# Side chains at the interface of a minibinder and a PTS EIIB domain

Target, from a PTS EIIB type-2 domain-containing protein: MRVLVSCANGSGTSLMMMRTAQKALEGLGFEITNIHHCSISEGKNTARNYDVVYTPTTFTDMFKDAAARGVEVIGIKNPMSAKEIAEATEKSSLPERFLNK

Starting minibinder, 66 residues: SAAVERYYRMLLDFARWVARQYGRELFREFERRLRELHRQGDLAGMRALFDRFFDRVEAIQEAREN

The two are predicted to dock like this:
Amino acid sequence: MRVLVSCANGSGTSLMMMRTAQKALEGLGFEITNIHHCSISEGKNTARNYDVVYTPTTFTDMFKDAAARGVEVIGIKNPMSAKEIAEATEKSSLPERFLNK
Amino acid sequence: SAAVERYYRMLLDFARWVARQYGRELFREFERRLRELHRQGDLAGMRALFDRFFDRVEAIQEAREN
Repeated sequence: MRVLVSCANGSGTSLMMMRTAQKALEGLGFEITNIHHCSISEGKNTARNYDVVYTPTTFTDMFKDAAARGVEVIGIKNPMSAKEIAEATEKSSLPERFLNK
Repeated sequence: SAAVERYYRMLLDFARWVARQYGRELFREFERRLRELHRQGDLAGMRALFDRFFDRVEAIQEAREN
């Protein structure tokens, strides 16, 4: 599964959300083949190359073009909460797409 | 080096976010150590510091969620 993490300022908050997402996804049994963190500007331009984008809830609309192409876009309120990321991921299409074996 | 400066700025941004959400005392301990490692150009030390600090903040968050 190819994972993008995208936040407004691009650097510290996206780094922390990426580490949290990695923990949550590995705990759910996903295989992460690529994970990247970046700014919203870079994320908008590259999101189509990923299976899922994690971003703050305030920025999910920035990824609607990627969502229309089948990219799962997941808004997160607390980038330090593995519980929140795991719960949002479980409610998405990702378990059926990547864990249904 | 450019890698040291880039990583230092990422960690400083993370620490400032933590100060806003989890309190300034945790930030002061982290920032002081981060500045020492940055002055030494110790990228491996800064990565290890981030790992330890992230784990501490995550544990605080998990306790709040229980």

The site on the target combined a helix, running from Ser11 to Lys23, with the segment from Asn78 to Lys83. Leu15, Met16 and Met80 offered nonpolar surface, Thr20, Asn78 and Ser81 offered polar groups, and Arg19, Lys23 and Lys83 carried positive charge. The binder met this surface with its first and third helices.

All structures and binding changes described here were predicted by computation, and none was observed in an experiment. Each design carried one substitution and was compared with its parent, the best design up to that point.

## 1. R9A

The first substitution shortened Arg9, in binder helix 1, to alanine. The arginine had no lasting contact with the target. After R9A, the predicted affinity was about the same. Ala9 made no lasting contact either, and although binder Gln61 lost its contact with target Met80, the arginine seemed to contribute little. The starting design remained the parent.

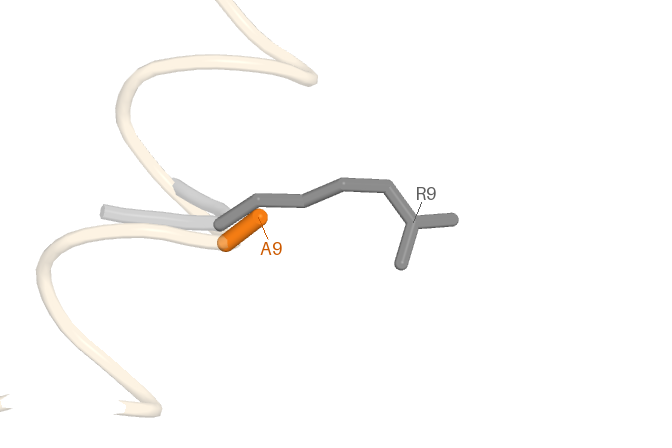
R9A, with no target residue near enough to draw; close-ups show the old side chain in gray, the new one in orange and target residues in blue. Only one of the repeated predictions is pictured each time, with dashes for its possible hydrogen bonds; the text follows the consensus of the predictions, so the two can differ.

## 2. Q61Y

Gln61, in binder helix 3, hydrogen-bonded to target Asn78 and lay against Met80 and Ser81. Q61Y greatly weakened predicted binding. The variant could not be placed reliably on the target, so its contacts were unknown. A bulky ring may have been a poor replacement for the flexible amide beside this loop.

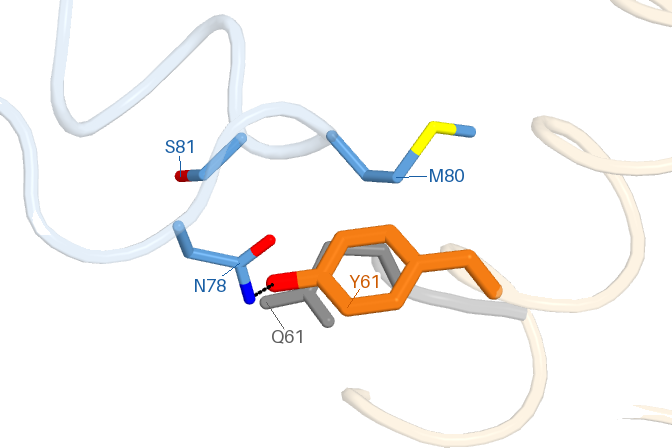
Q61Y beside target Asn78, Met80 and Ser81.

## 3. F54H

Phe54, in binder helix 3, sat among target Met16, Arg19, Thr20 and Met80. The predicted outcome for F54H, relative to the parent, was a large gain. His54 kept those neighbors and added hydrogen bonds to Thr20 and the backbone of Met16. A compact polar ring probably suited this spot because it could fill the space while satisfying groups that phenylalanine merely covered.

Elsewhere, binder Tyr7 reached target Leu15, while target Arg19 gained packing from binder Asp51 and a salt bridge from binder Asp55. Binder Trp17 and Gln61 lost contact with target Thr13 and Met80, respectively. This design became the parent.

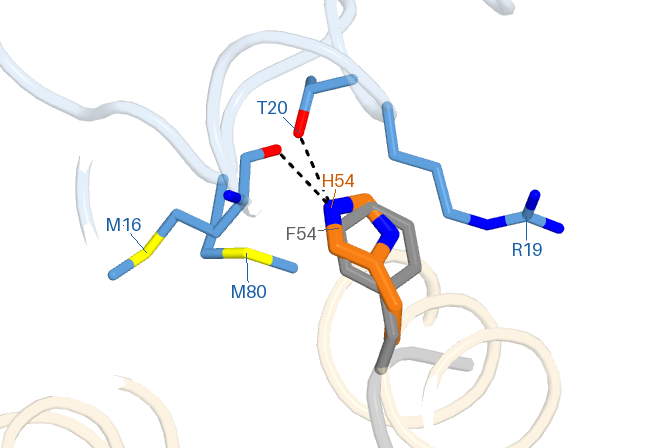
F54H among target Met16, Arg19, Thr20 and Met80.

## 4. F50L

Phe50, a turn earlier in binder helix 3, rested on target Leu15 and Arg19. With F50L, computed affinity worsened sharply. Leu50 still met Leu15 but no longer Arg19. Binder Tyr7 also lost target Leu15, although binder Phe14 gained target Met80. Leucine preserved the nonpolar character but apparently lacked the breadth of the ring.

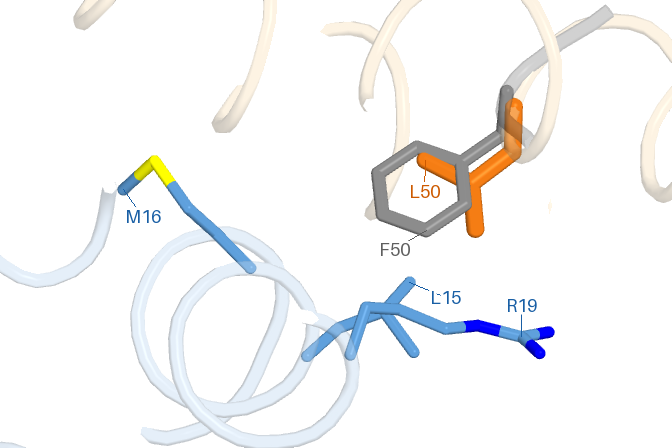
F50L with target Leu15, Met16 and Arg19.

## 5. F50I

Isoleucine next replaced binder Phe50, the ring spanning target Leu15 and Arg19. After F50I, the predicted affinity was much lower. Ile50 only grazed Arg19. Target Leu15 lost binder Tyr7 and picked up binder Met10, while binder Gln61 regained target Met80. Isoleucine branches close to the backbone, which probably left its bulk too far from the target helix.

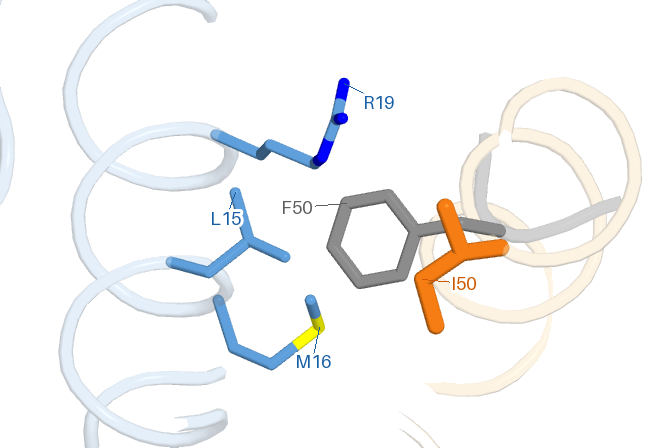
F50I near target Leu15, Met16 and Arg19.

## 6. H54N

Binder His54 hydrogen-bonded to target Thr20 and the Met16 backbone, and also touched Arg19 and Met80. H54N severely weakened modelled binding. No dependable bound arrangement emerged. Asparagine can mimic some of histidine's hydrogen bonding, so the result suggested that the shape and packing of the ring mattered as well.

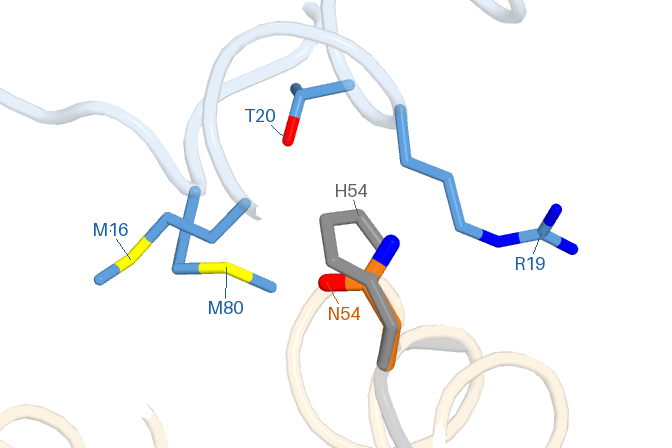
H54N laid onto the parent's pose, with target Met16, Arg19, Thr20 and Met80.

## 7. H54Y

Tyrosine replaced binder His54, with its hydrogen bonds to target Thr20 and the Met16 backbone. Against the parent, the predicted outcome for H54Y was a large loss. Tyr54 touched target Met16, Arg19, Thr20 and Met80 and hydrogen-bonded to the side chain and backbone of Thr20, but the bond to Met16 was gone.

Binder Asp51 lost its packing against target Arg19, and binder Asp55 its salt bridge to target Lys23. New contacts from binder Met10 to target His37 and from binder Gln61 to target Met80 did not compensate. The longer side chain may have shifted the surrounding interface.

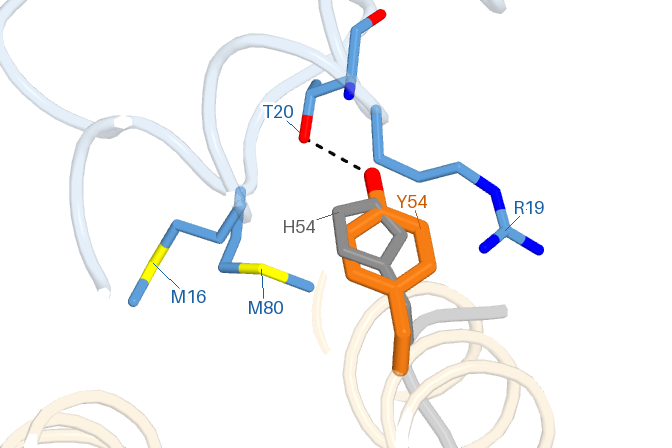
H54Y among target Met16, Arg19, Thr20 and Met80.

## 8. F50H

Histidine took the place of binder Phe50, which lay across target Leu15 and Arg19. With F50H, computed affinity worsened greatly. The complex was too uncertain for contacts to be assigned. A smaller, more polar ring was plausibly a poor partner for Leu15, even though the same exchange had been favored at position 54.

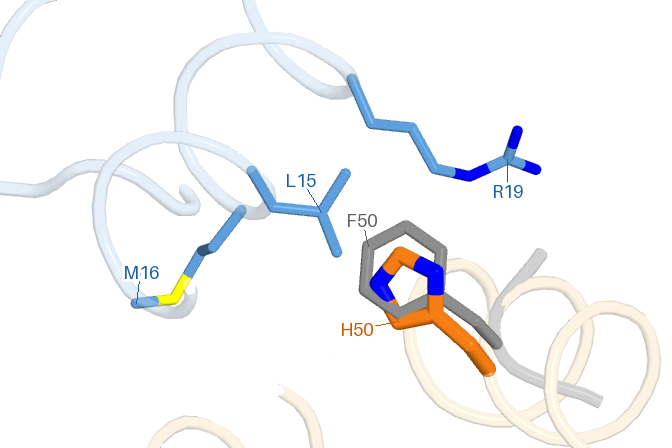
F50H beside target Leu15, Met16 and Arg19.

## 9. L11H

Leu11, in binder helix 1, only brushed target Leu15. After L11H, the predicted affinity was far lower. His11 had no persistent target contact, and binder Met10 now touched Leu15. These small changes did not explain so large a loss. Leucine may have supported the binder's own helical packing in a way that histidine could not.

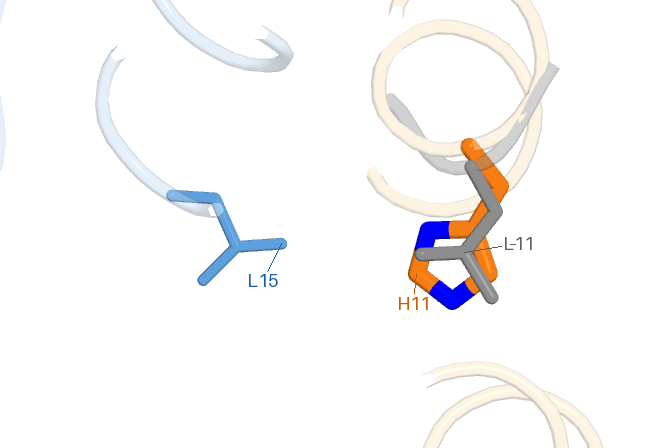
L11H near target Leu15.

## 10. Q61H

In the current parent, binder Gln61 hydrogen-bonded to target Asn78 and touched Ser81. Q61H greatly weakened predicted binding. His61 kept the Ser81 contact but lost the hydrogen bond. Binder Tyr22 also left target Met80, and binder Glu65 left target Ser81 and Lys83. As with tyrosine, a ring seemed unable to stand in for an amide that helped seat this end of the binder.

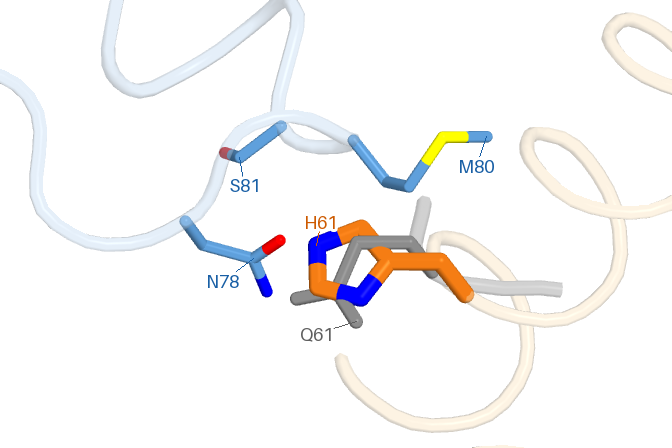
Q61H with target Asn78, Met80 and Ser81.

## 11. D13P

Asp13, in binder helix 1, lay against target Gly12 and hydrogen-bonded to its backbone. The computed outcome for D13P, compared with the parent, was a large loss. Pro13 made only a glancing contact with target Ser11. Binder Met10 gained a backbone-to-backbone hydrogen bond with target Gly12, while binder Tyr7 lost target Leu15.

Aspartate suits the exposed backbone NH groups at the start of a helix, where Gly12 sat. Proline removed that pairing and probably strained the binder's own helix too.

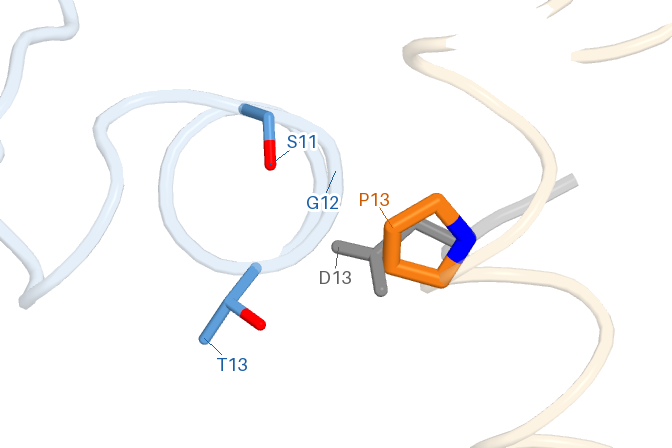
D13P beside target Ser11, Gly12 and Thr13.

## 12. F50M

Methionine replaced binder Phe50 opposite its target partners, Leu15 and Arg19. With F50M, expected affinity worsened steeply. Met50 touched Leu15, as binder Met10 now did, but missed Arg19. Taken with leucine, isoleucine and histidine, this suggested that the position needed a broad, flat, nonpolar ring able to cover Leu15 and Arg19 together.

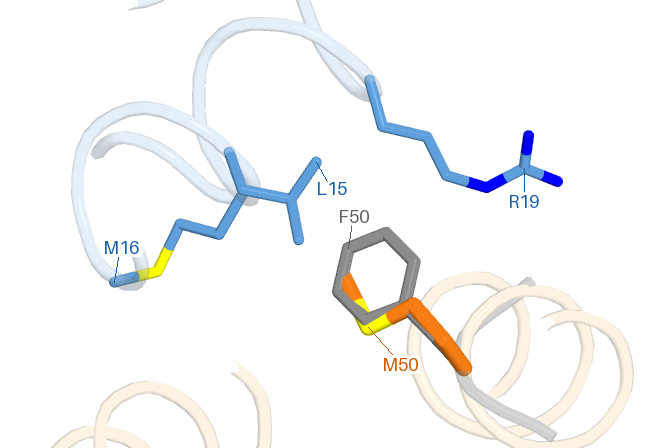
F50M with target Leu15, Met16 and Arg19.

## 13. V57F

Val57, in binder helix 3, rested against target Met80. After V57F, the predicted affinity was lower. Phe57 still touched Met80, and binder Gln61 regained contact with it, so the contacts offered no clear explanation. The ring found no additional partner and may have crowded a space that valine already filled.

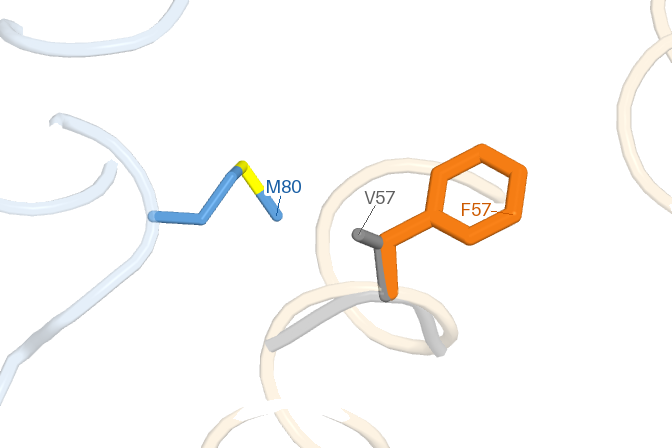
V57F beside target Met80.

## 14. M10I

Met10, in binder helix 1, touched target Ser11. M10I weakened modelled binding. Ile10 kept Ser11 and added target Leu15, so the contacts alone did not account for the decline. A stiff, β-branched side chain may have suited this helical position less well than flexible methionine.

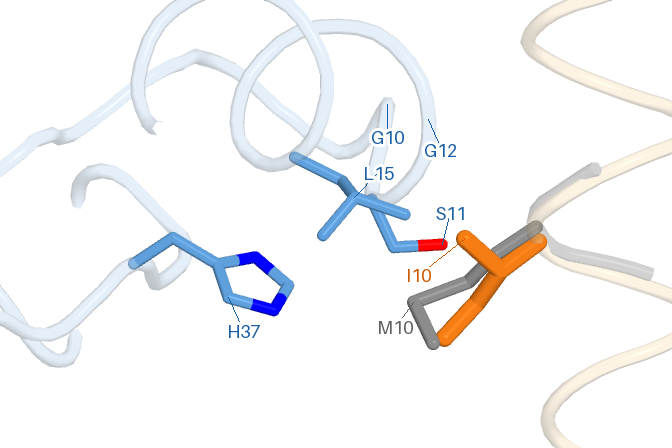
M10I with target Gly10, Ser11, Gly12, Leu15 and His37.

## 15. H54W

Tryptophan replaced binder His54, which nestled among target Met16, Arg19, Thr20 and Met80. Relative to the parent, the predicted outcome for H54W was a large loss. Trp54 lost Met16 altogether and made none of histidine's hydrogen bonds.

Binder Tyr7, Tyr22 and Asp51 lost packing against target Leu15, Met80 and Arg19, respectively. Meanwhile, binder Met10 gained target Leu15 and His37, and binder Gln61 gained target Met80. Such widespread rearrangement suggested that the indole was too large for the site.

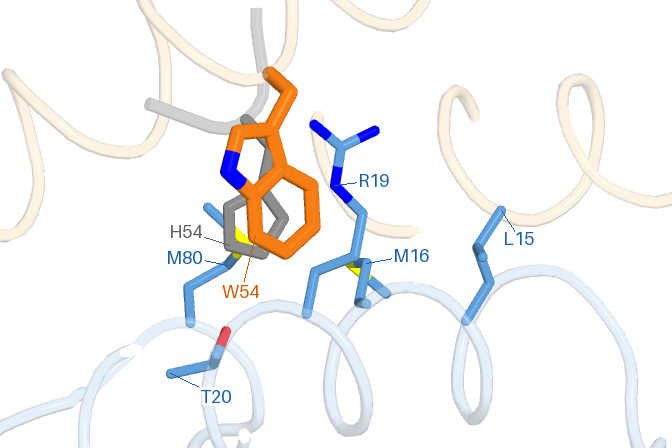
H54W among target Leu15, Met16, Arg19, Thr20 and Met80.

## 16. D55Y

Asp55, in binder helix 3, formed salt bridges with target Arg19 and Lys23. With D55Y, computed affinity worsened. Tyr55 found no stable partner on the target, and binder Asp51 lost its packing against Arg19. The likely cost was the removal of a negative charge facing a positive patch, with nothing gained in exchange.

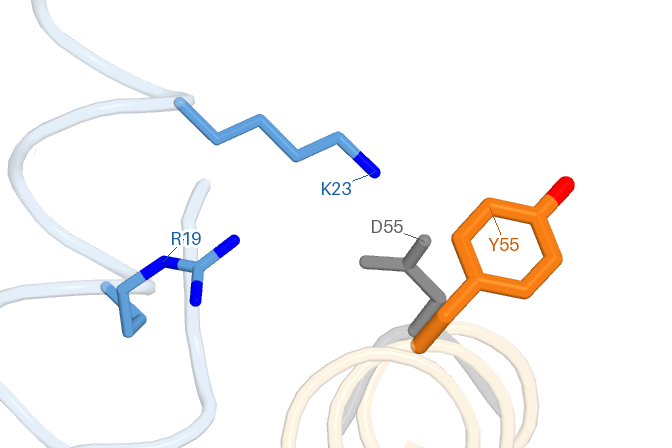
D55Y near target Arg19 and Lys23.

## 17. E65Y

Glu65, near the end of binder helix 3, hydrogen-bonded to target Ser81 and lay against Lys83. After E65Y, the predicted affinity was much lower. Tyr65 made no sustained target contact. Binder Tyr22 lost target Met80, and binder Gln61 lost target Ser81. The glutamate probably tethered the helix end and so helped hold neighboring contacts in place.

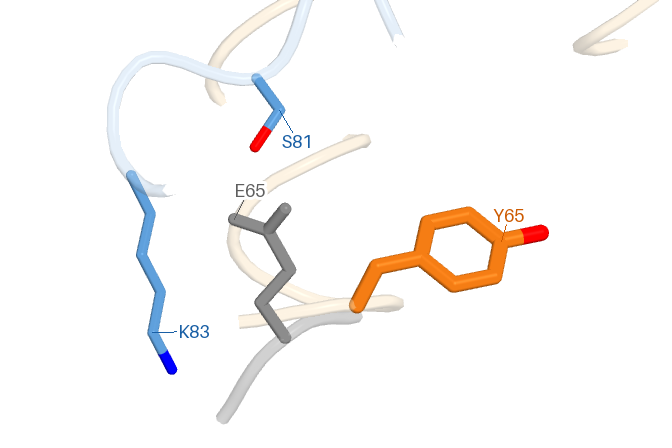
E65Y near target Ser81 and Lys83.

## 18. E58M

Glu58, in binder helix 3, lay along target Lys23 and formed a salt bridge with it. E58M strengthened predicted binding. Met58 kept contact with Lys23 and also reached target Thr20 and Met80. The salt bridge disappeared, as did the one from binder Asp55 to Lys23.

Exposed salt bridges often contribute little because water competes for the charges. Here, covering nonpolar surface with a flexible side chain was probably worth more. This substitution was kept.

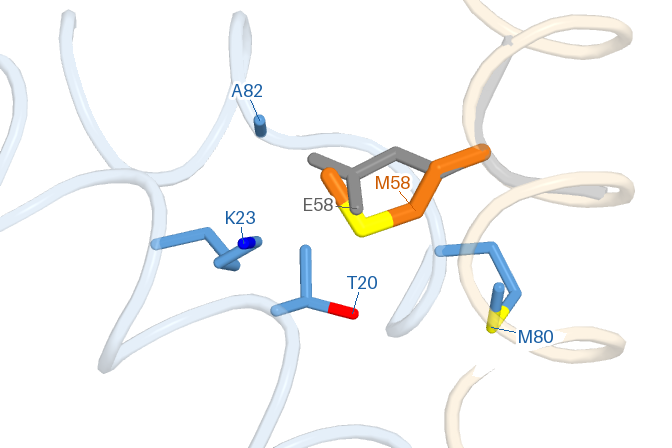
E58M with target Thr20, Lys23, Met80 and Ala82.

## The final design

The best design carried F54H and E58M, and was predicted to bind far better than the start.

Final sequence: SAAVERYYRMLLDFARWVARQYGRELFREFERRLRELHRQGDLAGMRALFDRFHDRVMAIQEAREN

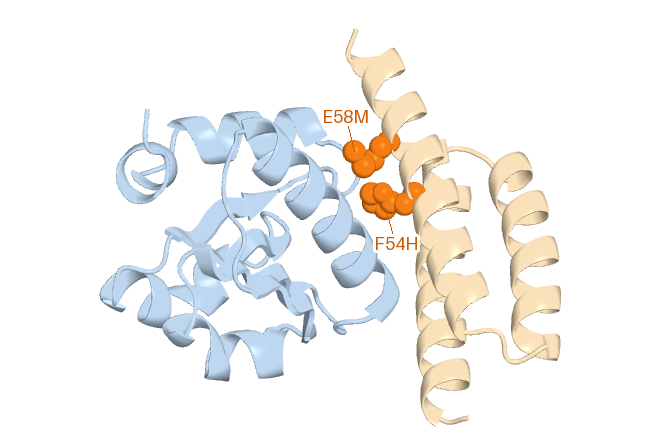
The whole final complex, with the target in pale blue, the binder in pale orange and the side chains changed by F54H and E58M as orange spheres.

## What this target wants from a binder

The predictions favored histidine at binder position 54, where a compact ring could fit among target Met16, Arg19, Thr20 and Met80 while hydrogen-bonding to Thr20 and the Met16 backbone. Around it they favored nonpolar side chains: Phe50 across target Leu15 and Arg19, a small Val57 against target Met80, and a flexible Met58 reaching target Thr20, Lys23 and Met80. Binder Tyr7, Phe14, Trp17 and Tyr22 added aromatic packing, although these positions were never varied.

Toward the edges, the predictions favored specific polar partners. Binder Asp13 met the backbone of target Gly12, binder Asp51 and Asp55 paired with target Arg19, and binder Gln61 and Glu65 hydrogen-bonded to target Asn78 and Ser81, respectively. Salt bridges to target Lys23 appeared dispensable when packing replaced them.

In the binder, the predictions disfavored larger rings or asparagine at 54, aliphatic side chains or histidine at 50, and the rings tried at 55, 57, 61 and 65. In helix 1 they disfavored isoleucine at 10, histidine at 11 and proline at 13. Overall, they favored side chains matched in shape and polarity to their patch of the target over added bulk.